# Fitting an antibody to a TY-Chap domain

The surface this antibody covers runs from the end of a helix, through a loop, and onto neighbouring strands and the turn between them. It mixes charged side chains with hydrophobic patches, and belongs to the TY-Chap central domain-containing protein of Fimbriimonas ginsengisoli.

The target sequence: MMTKGEIYTTYLLDEGYRPKTDEDGDIVFKYEGMTYILFVAEKDPEYFRLAKFLDAEGCDQTAAMVTCNDVNRQYKAAKATWKNDTIVVSVELFFGEISQFIPVFPRLLDIVDQVSREISDKLGN

The starting antibody Fv: VH: QVQLVQSGAEVRKPGASVKVSCKASGDDFSKSYISWVRQAPGQGLEWMGSIMQGRRDLAYAQKFQGRVTITADESTSTAYMELSSLRSEDTAIYYCARSEYKKFGYDSWGKGTLVTVSS VL: DIQMTQSPSTLSASIGDRVTITCRASEGIFIILAWYQQKPGKAPKLLIYKASTLQSGAPSRFSGSGSGTDFTLTISSLQPDDFATYYCQQDILWSVTFGGGTKLEIK

Folding the sequences together gives this model.
């Protein structure tokens, strides 16, 4: 029986990513020059979370929060939140079996990428 | 099979720069990582950096950060490596090597370009 | 940076011997490991990728094993063409390091 982390790592290796497990047990990989985190959360077997962290240092707090709210209203499955000069863009879903992420992973990654680009554009980056 | 043709040998003085080219022929350049690996006389292999235009991925070894610039021109299927602020210890054979992004290994290598740095 | 430690640095062996070369990573690299053969004056040649997958055209007497941090390249019956230097390579997060090499010499 494969662990959740093993399921994620096997998929990423098969698709040609070069993943690394960080000190918290989460999986880090690069896509199109940008760093993504696939949170493992072994104790929550149905939960899937893929995220990208944006540097929002120097951004106006009100503008950042409004921008996050705007994208949260526009995109399926995506969540953008601002805290302490960082915007976290994530896709957070529950699957009946975690391996069910596989057929939709390219779309989920694209959603995180698209949301991240829109936030950067709106905040003048 | 991907074939990699590198530019010819170079001689430079300390402090100068050198730019080596690597022309790929064969399959889809956009699905290839082109890596630069050097080997000083009698020494092992040392990775310098890699580029994949199709995924806009670019990585440099920390040792060379700030001195190396790697670029690619997809229209000519050519990658370039430029090393600046040359020192005598940069004397080496500079290889380009190719990997398909799912494979994890360099399955094609250029013949190498000797770069000699001397006063 | 992930350090790759190869051992031994030099190995003497006879034709027909079973030869084993090891490579240890300073951190877990899953199976993101390749093995290369290099002869003097020539570019390296890929033998094994993904730790254990034999490259097309590589002799079947070569095999690789391991995952995580400890990896092994094995030559089941050494041939004259196998006297060369061997390198391992990891590629985590597209940040590559090579082992220091193992020179395989005729006894």
């Amino acid at each position: 029986m494969m662990t959740k982390g093993e399921i994620y790592t096997t998929y990423l290796l098969d698709e040609g990513y070069r993943p690394k497990t960080d000190e918290d047990g989460d999986i880090v990989f690069k896509y199109e020059g940008m760093t993504y985190i696939l949170f493992v959360a072994e104790k929550d077997p149905e939960y899937f979370r893929l995220a990208k962290f944006l540097d929002a240092e120097g951004c106006d707090q009100t503008a950042a929060m409004v921008t996050c709210n705007d994208v949260n209203r526009q995109y399926k499955a995506a969540k953008a939140t601002w805290k302490n000069d960082t915007i976290v863009v994530s896709v957070e879903l529950f699957f009946g079996e975690i391996s069910q992420f596989i057929p939709v992973f390219p779309r989920l990654l694209d959603i995180v990428d698209q949301v991240s680009r829109e936030i950067s554009d709106k905040l003048g980056n | 099979q991907v074939q990699l043709v590198q530019s010819g040998a170079e001689v430079r003085k300390p402090g100068a720069s050198v730019k080596v080219s690597c022309k790929a022929s064969g399959d889809d350049f956009s699905k290839s990582y082109i890596s630069w690996v050097r080997q000083a006389p009698g020494q092992g292999l040392e990775w310098m950096g890699s580029i994949m235009q199709g995924r806009r991925d670019l990585a440099y070894a920390q040792k060379f950060q700030g001195r190396v610039t790697i670029t690619a021109d997809e229209s000519t299927s050519t990658a370039y490596m430029e090393l600046s602020s040359l020192r005598s210890e940069d004397t080496a054979i500079y290889y380009c090597a190719r990997s398909e992004y799912k494979k994890f290994g360099y399955d094609s290598w250029g013949k190498g370009t000797l770069v000699t740095v001397s006063s | 940076d992930i350090q790759m430690t190869q051992s031994p640095s030099t190995l003497s062996a006879s034709i027909g011997d079973r030869v084993t070369i090891t490579c240890r990573a300073s951190e877990g690299i899953f199976i993101i490991l390749a093995w290369y053969q290099q002869k003097p004056g020539k570019a390296p040649k890929l033998l094994i990728y993904k730790a254990s997958t034999l490259q097309s055209g590589a002799p079947s007497r070569f095999s690789g094993s391991g995952s995580g941090t400890d990896f092994t390249l094995t030559i089941s019956s050494l041939q004259p063409d196998d006297f060369a230097t061997y390198y391992c390579q990891q590629d985590i997060l597209w940040s590559v390091t090579f082992g220091g090499g193992t020179k395989l010499e005729i006894k």

Every structure and binding effect here is a computational prediction, not a measurement. Antibody residues carry a VH or VL prefix and are numbered sequentially along each chain, while unprefixed residues belong to the target. Each candidate is compared with the parent sequence, the best design up to that point.

## CDR-L3 and the surface around R18

Does VL L93I leave binding intact? The leucine, in CDR-L3, lies against K20, V28 and F29, and its backbone hydrogen bonds to that of R18.

No, predicted binding is severely impaired, and the antibody has no reliable placement on the target. Isoleucine is just as hydrophobic but branches closer to the backbone, which may spoil the fit against the strands.

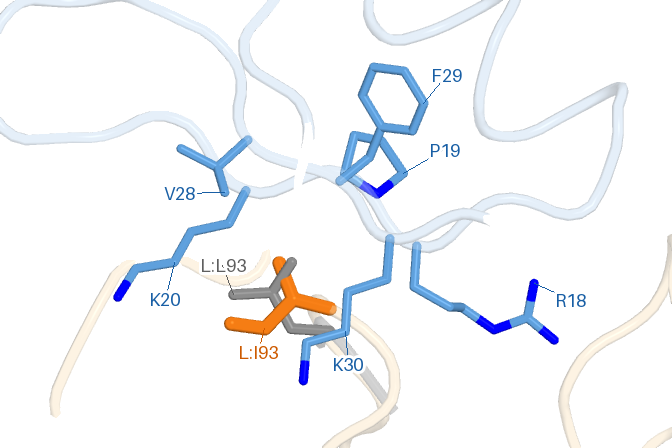
VL L93I near R18, K20, V28 and F29, with the old side chain in gray, the new one in orange and target residues in blue. These views use one predicted model apiece and draw its polar contacts as dashes; only those that persist from model to model count as bonds in the text.

Does VL D91Y send binding up, down or nowhere? This CDR-L3 aspartate rests against R18 and forms a salt bridge with it.

Sharply down, in a prediction that settles on no clear binding position. Tyrosine removes the negative charge and adds a bulky ring, and either could disturb the pairing with arginine.

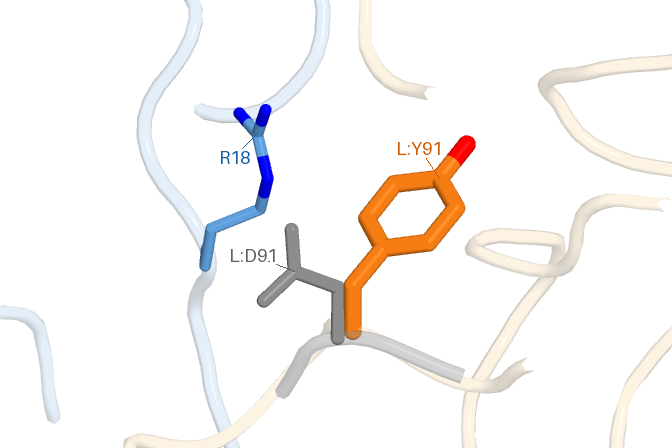
VL D91Y beside R18, with the candidate laid onto the parent's pose.

How does VH R56S with VL I32L/D91Y alter the interaction? VH R56, in CDR-H2, pairs with E32 but sits near the like-charged R117. VL I32, in CDR-L1, touches L13 and R18, and VL D91 has its salt bridge to R18.

The predicted interaction is greatly diminished, with no trustworthy pose. VL D91Y does comparable harm alone, so we learn little about the other two mutations.

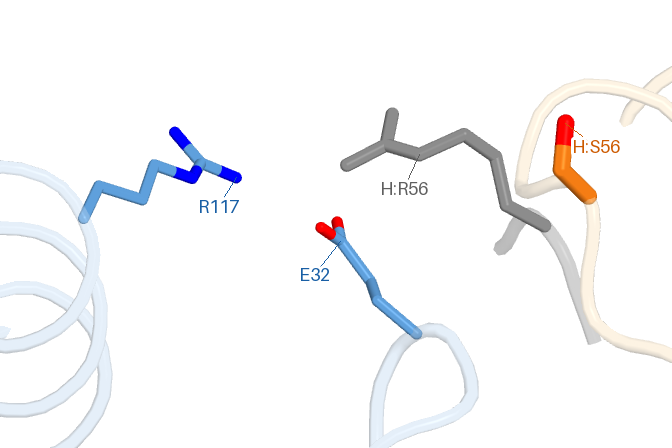
VH R56S near E32 and R117, with the candidate laid onto the parent's pose.

Is VL I92V a downgrade from the parent sequence? This CDR-L3 isoleucine leans on K20, at the start of a target strand.

No, it is a predicted upgrade, and it joins the parent sequence. Valine keeps the K20 contact, while VH K102 gains a salt bridge to E15 and VL W94 reaches K30. Trimming one carbon may let the neighbouring loops settle more closely.

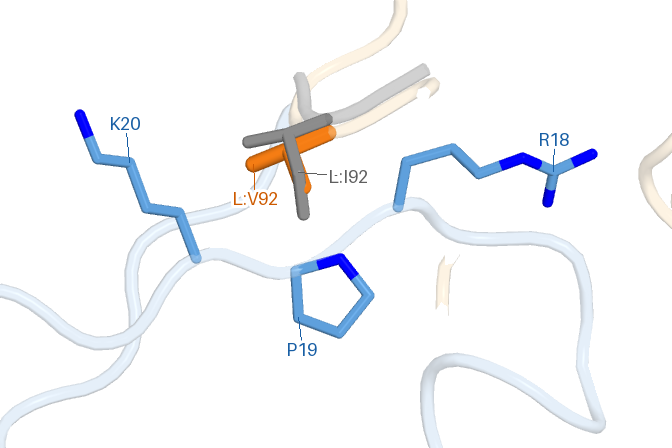
VL I92V alongside R18, P19 and K20.

## CDR-H3 and CDR-L3 along the target loop

Does binding survive VH Y101D/K102R/F104P? In CDR-H3, VH Y101 touches E15 and G16 and makes a backbone hydrogen bond to R18. VH K102 touches the same pair, with a salt bridge to E15, and VH F104 rests on R18.

No, predicted binding suffers heavily, and no dependable pose emerges. Removing two rings while adding an acid and a proline may be too much reshaping in this setting, but the blame cannot be assigned to one mutation.

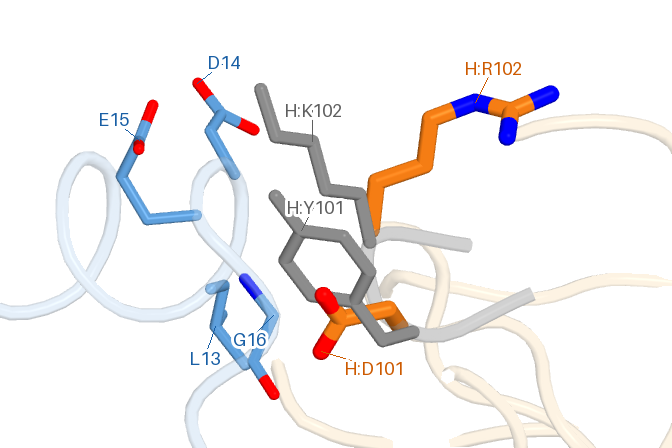
VH Y101D/K102R near L13, D14, E15 and G16.

Which way does VL L93K move binding? The leucine still covers K20, V28 and F29, with its backbone bonded to R18.

Far down, by prediction, and the complex becomes uncertain. Lysine brings positive charge to a partly hydrophobic patch beside K20. With isoleucine also disfavored, the site seems to need both leucine's shape and its nonpolar character.

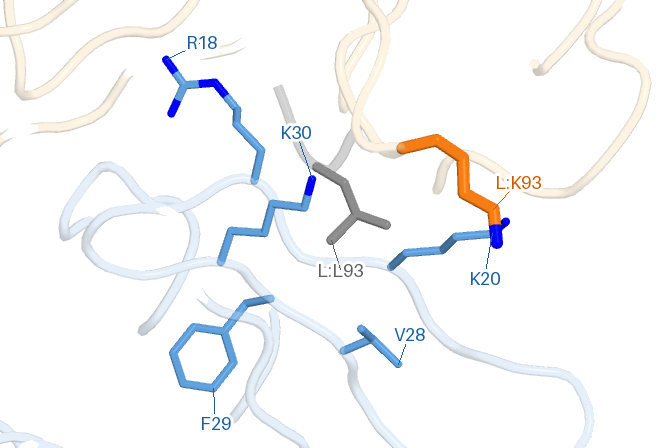
VL L93K near R18, K20, V28, F29 and K30, with the candidate laid onto the parent's pose.

What does VH F104P alone do to the interaction? The phenylalanine ring lies against R18.

It leaves the predicted interaction about the same, and is not kept. Proline only grazes L13 and R18, and VL W94 loses its contact with K30. The ring at VH 104 appears dispensable.

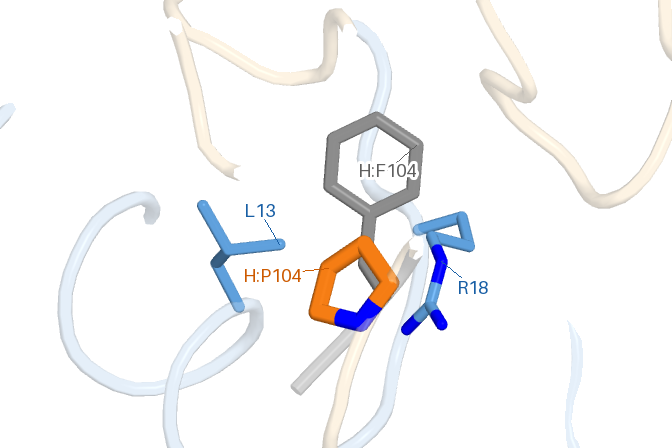
VH F104P beside L13 and R18.

Is VH K102R/F104P with VL W94F a step back? VH K102 touches E15 and G16 and pairs with the acid, VH F104 meets R18, and the CDR-L3 tryptophan spans Y17, R18 and K30.

No, it is essentially a lateral move in the prediction, so the parent sequence stays. Arginine keeps the E15 salt bridge, proline touches R18, and phenylalanine covers the same residues as tryptophan. VH R55 also gains a hydrogen bond to the G16 backbone. Since VH K102R/F104P is tolerated here, suspicion for the earlier CDR-H3 loss falls on VH Y101D in that background.

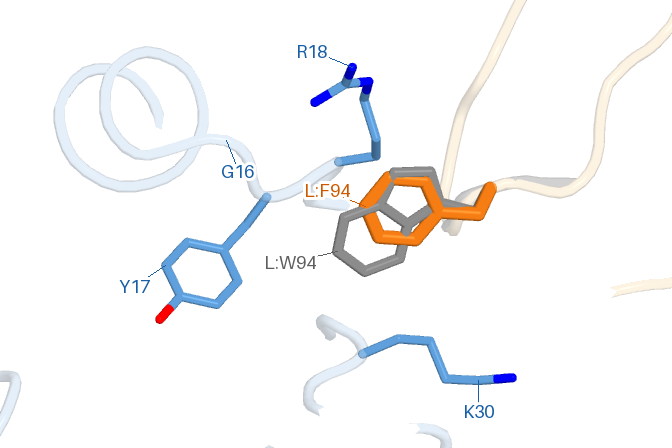
VL W94F among G16, Y17, R18 and K30.

Does VH F104P with VL D91E/W94F preserve binding? All three original residues touch R18, VL D91 through a salt bridge, and VL W94 also reaches Y17 and K30.

Yes, and predicted binding improves, so all three carry forward. Glutamate keeps the salt bridge, proline meets R18, and phenylalanine touches Y17 and R18 but not K30. Comparison with the previous candidate hints that the longer acid reaches R18 more comfortably, though VL D91E is never tested alone.

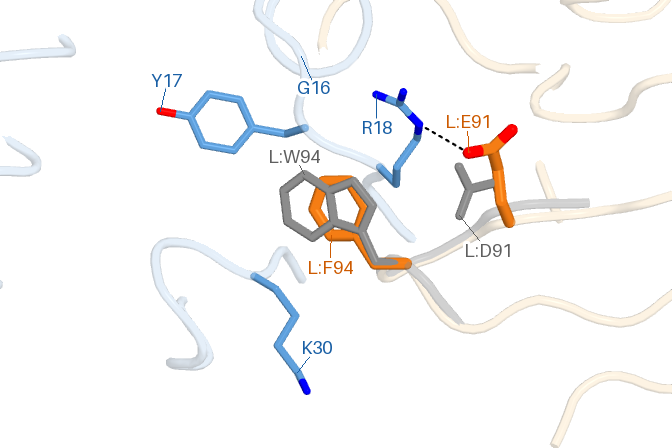
VL D91E/W94F near G16, Y17, R18 and K30.

## CDR-H2 and the turn at E32

Is binding up, down or flat with VH M52Y? This CDR-H2 methionine makes no consistent contact with the target.

Flat, according to the prediction, and the methionine stays. Tyrosine finds no lasting contact either, probably because the position is too far from the target in this pose.

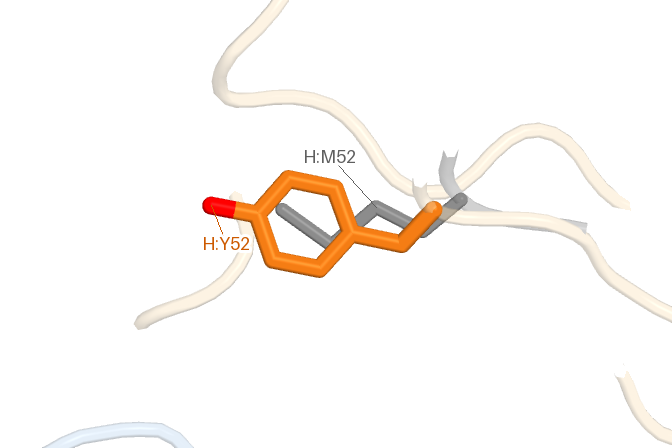
VH M52Y, with no target residue close enough to be drawn.

How does VH D57Y change the interaction? The CDR-H2 aspartate hydrogen bonds to the backbone of E32 and G33.

The modelled interaction is essentially unaltered, and the mutation is left behind. Tyrosine loses those bonds and makes no regular contact in their place. Exposed hydrogen bonds compete with water, which may explain why they count for little here.

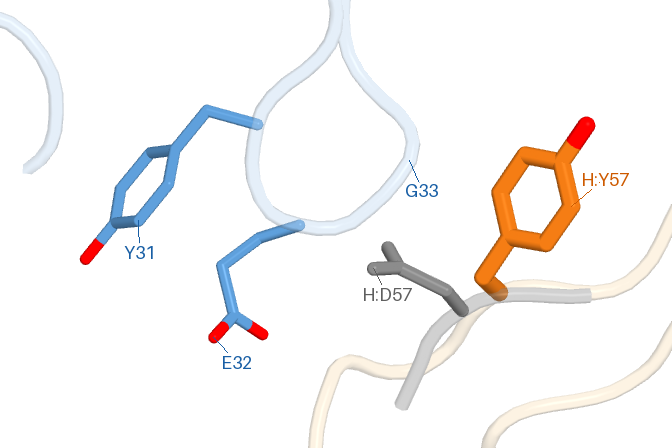
VH D57Y near Y31, E32 and G33.

Should VH R56K count as a downgrade? The arginine forms a salt bridge with E32.

No, it is predicted to be a sideways step, and arginine remains. Lysine keeps the positive charge but only brushes E32 and G33, suggesting that this salt bridge is not essential in the current pose.

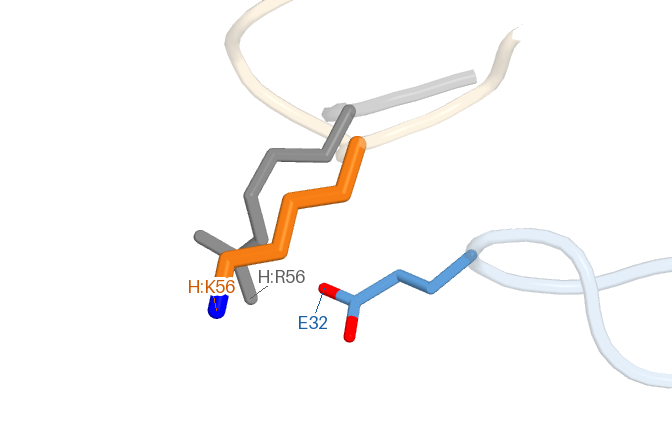
VH R56K beside E32.

## CDR-H3 and its neighbours, from helix to turn

Does VH K102Q/K103R with VL F30V leave binding intact? VH K102 pairs with E15, and VH K103 just skims R18. In CDR-L1, VL F30 covers T9 and L13 on the target helix.

No, predicted binding is much weaker. Glutamine touches D14 and E15 and bonds to the D14 backbone, but cannot form the salt bridge. The new arginine still only skims R18, and valine reaches T9 but not L13. VH R55 gains a bond to the G16 backbone, while VH D57 loses its bond to G33. The missing charge pair and reduced helix coverage are both plausible causes.

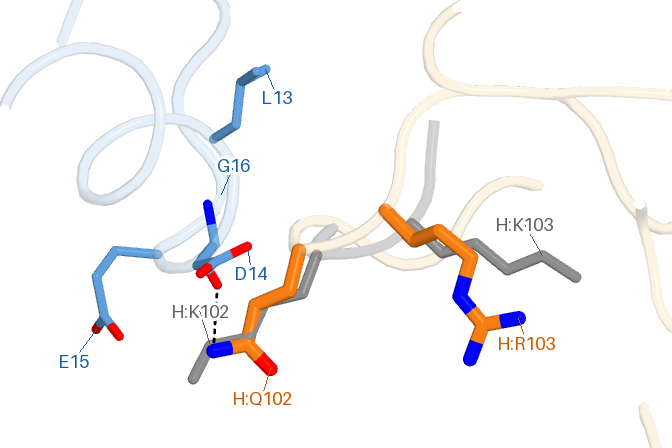
VH K102Q/K103R near L13, D14, E15 and G16.

Where does VH K103R with VL E27V/E91D take binding? VH K103 has only slight contact with R18. VL E27, in CDR-L1, forms a salt bridge with K20, and VL E91 forms one with R18.

Steeply down, the prediction says, with no convincing placement. Valine cannot pair with K20, and aspartate shortens the reach toward R18. Aspartate makes that salt bridge in earlier parents, however, so the loss may reflect the combination.

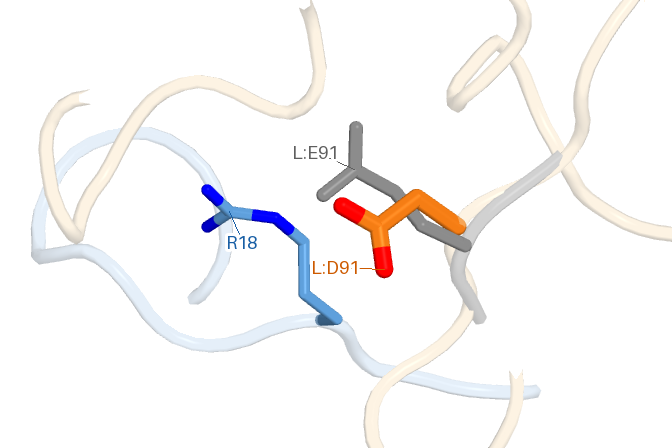
VL E91D beside R18, with the candidate laid onto the parent's pose.

What happens to the interaction with VH M52Y/Y101D/K102R? VH M52 has no regular target contact, VH Y101 touches G16 and bonds to R18 through its backbone, and VH K102 pairs with E15.

The predicted interaction is enhanced, and this candidate becomes the parent sequence. The pose shifts, and tyrosine now rests on E32 and G33. Aspartate keeps the backbone bond to R18 and adds a hydrogen bond to the E32 backbone. Arginine engages both the side chain and backbone of E15 and lies against Y17.

Elsewhere, VH D57 trades its G33 hydrogen bond for simple contact and a salt bridge to K30, and the VH E100 backbone bonds to R18. VL E27 loses its salt bridge to K20, and VL F94 leaves Y17. VH M52Y is neutral alone and VH Y101D/K102R appears in an earlier losing candidate, so the gain probably depends on these mutations working together in this background.

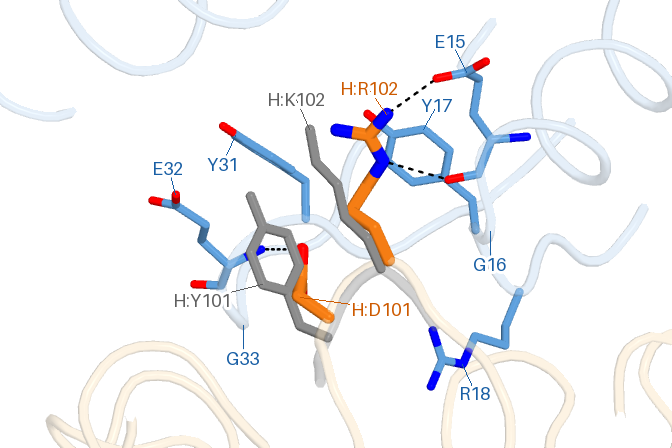
VH Y101D/K102R near E15, Y17, R18 and E32, with the parent laid onto the candidate's pose.

Is VH D101Y/P104Q with VL E27L a downgrade? VH D101 bonds to R18 and the E32 backbone, VH P104 sits against G16 and R18, and VL E27 now only grazes K20.

Yes, a large predicted downgrade, with no credible pose, so the parent sequence stands. Tyrosine may no longer fit the shifted arrangement, and glutamine removes proline's restraint on the loop. The effects of the three mutations cannot be separated.

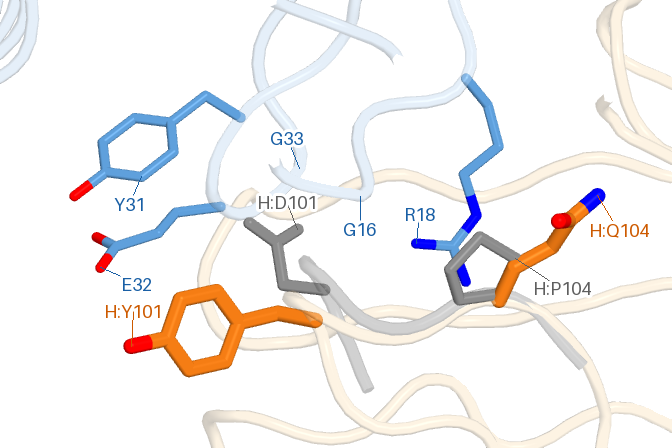
VH D101Y/P104Q near G16, R18 and E32, with the candidate laid onto the parent's pose.

## The interface as a whole

The best design carries VH M52Y/Y101D/K102R/F104P and VL D91E/I92V/W94F. Its modelled interface is confident, and it is predicted to bind far better than the starting antibody.

Its sequence: VH: QVQLVQSGAEVRKPGASVKVSCKASGDDFSKSYISWVRQAPGQGLEWMGSIYQGRRDLAYAQKFQGRVTITADESTSTAYMELSSLRSEDTAIYYCARSEDRKPGYDSWGKGTLVTVSS VL: DIQMTQSPSTLSASIGDRVTITCRASEGIFIILAWYQQKPGKAPKLLIYKASTLQSGAPSRFSGSGSGTDFTLTISSLQPDDFATYYCQQEVLFSVTFGGGTKLEIK

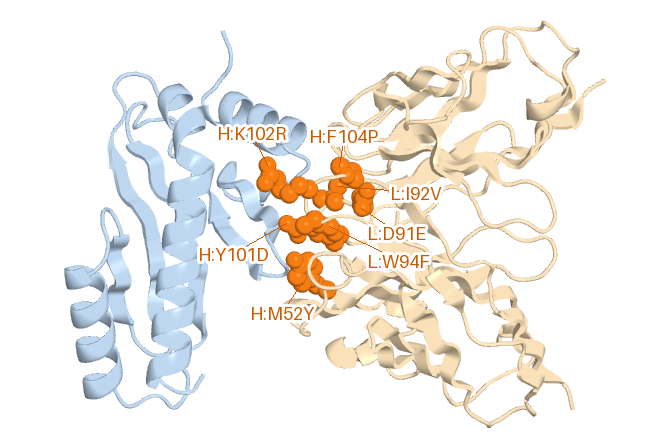
The whole final complex, with the target in pale blue, the antibody in pale orange and side chains that differ from the start as orange spheres.

The predictions favor a binder built around R18. That means an acid at VL 91, glutamate in the best design, backbone hydrogen bonds from CDR-H3 and VL L93, and nonpolar cover from VL I32, VL F94 and VH P104. Against the strands, they favor leucine at VL 93 and the smaller valine at VL 92.

Toward the helix, the better-scoring designs keep a positive side chain at VH 102 for E15 and a large hydrophobic one at VL 30 for T9 and L13, though neither is tested alone. At the turn, the favored arrangement combines VH Y52 and VH D101, with VH R56 pairing with E32 and D113, and VH D57 with K30. Those last two positions tolerate substitution before the pose shifts and are untested afterward.

The clearest things to avoid, by these predictions, are isoleucine or lysine at VL 93 and tyrosine in place of the acid at VL 91. Changes at VH 101 call for care, because the side chain favored there appears to depend on its neighbours and on the pose.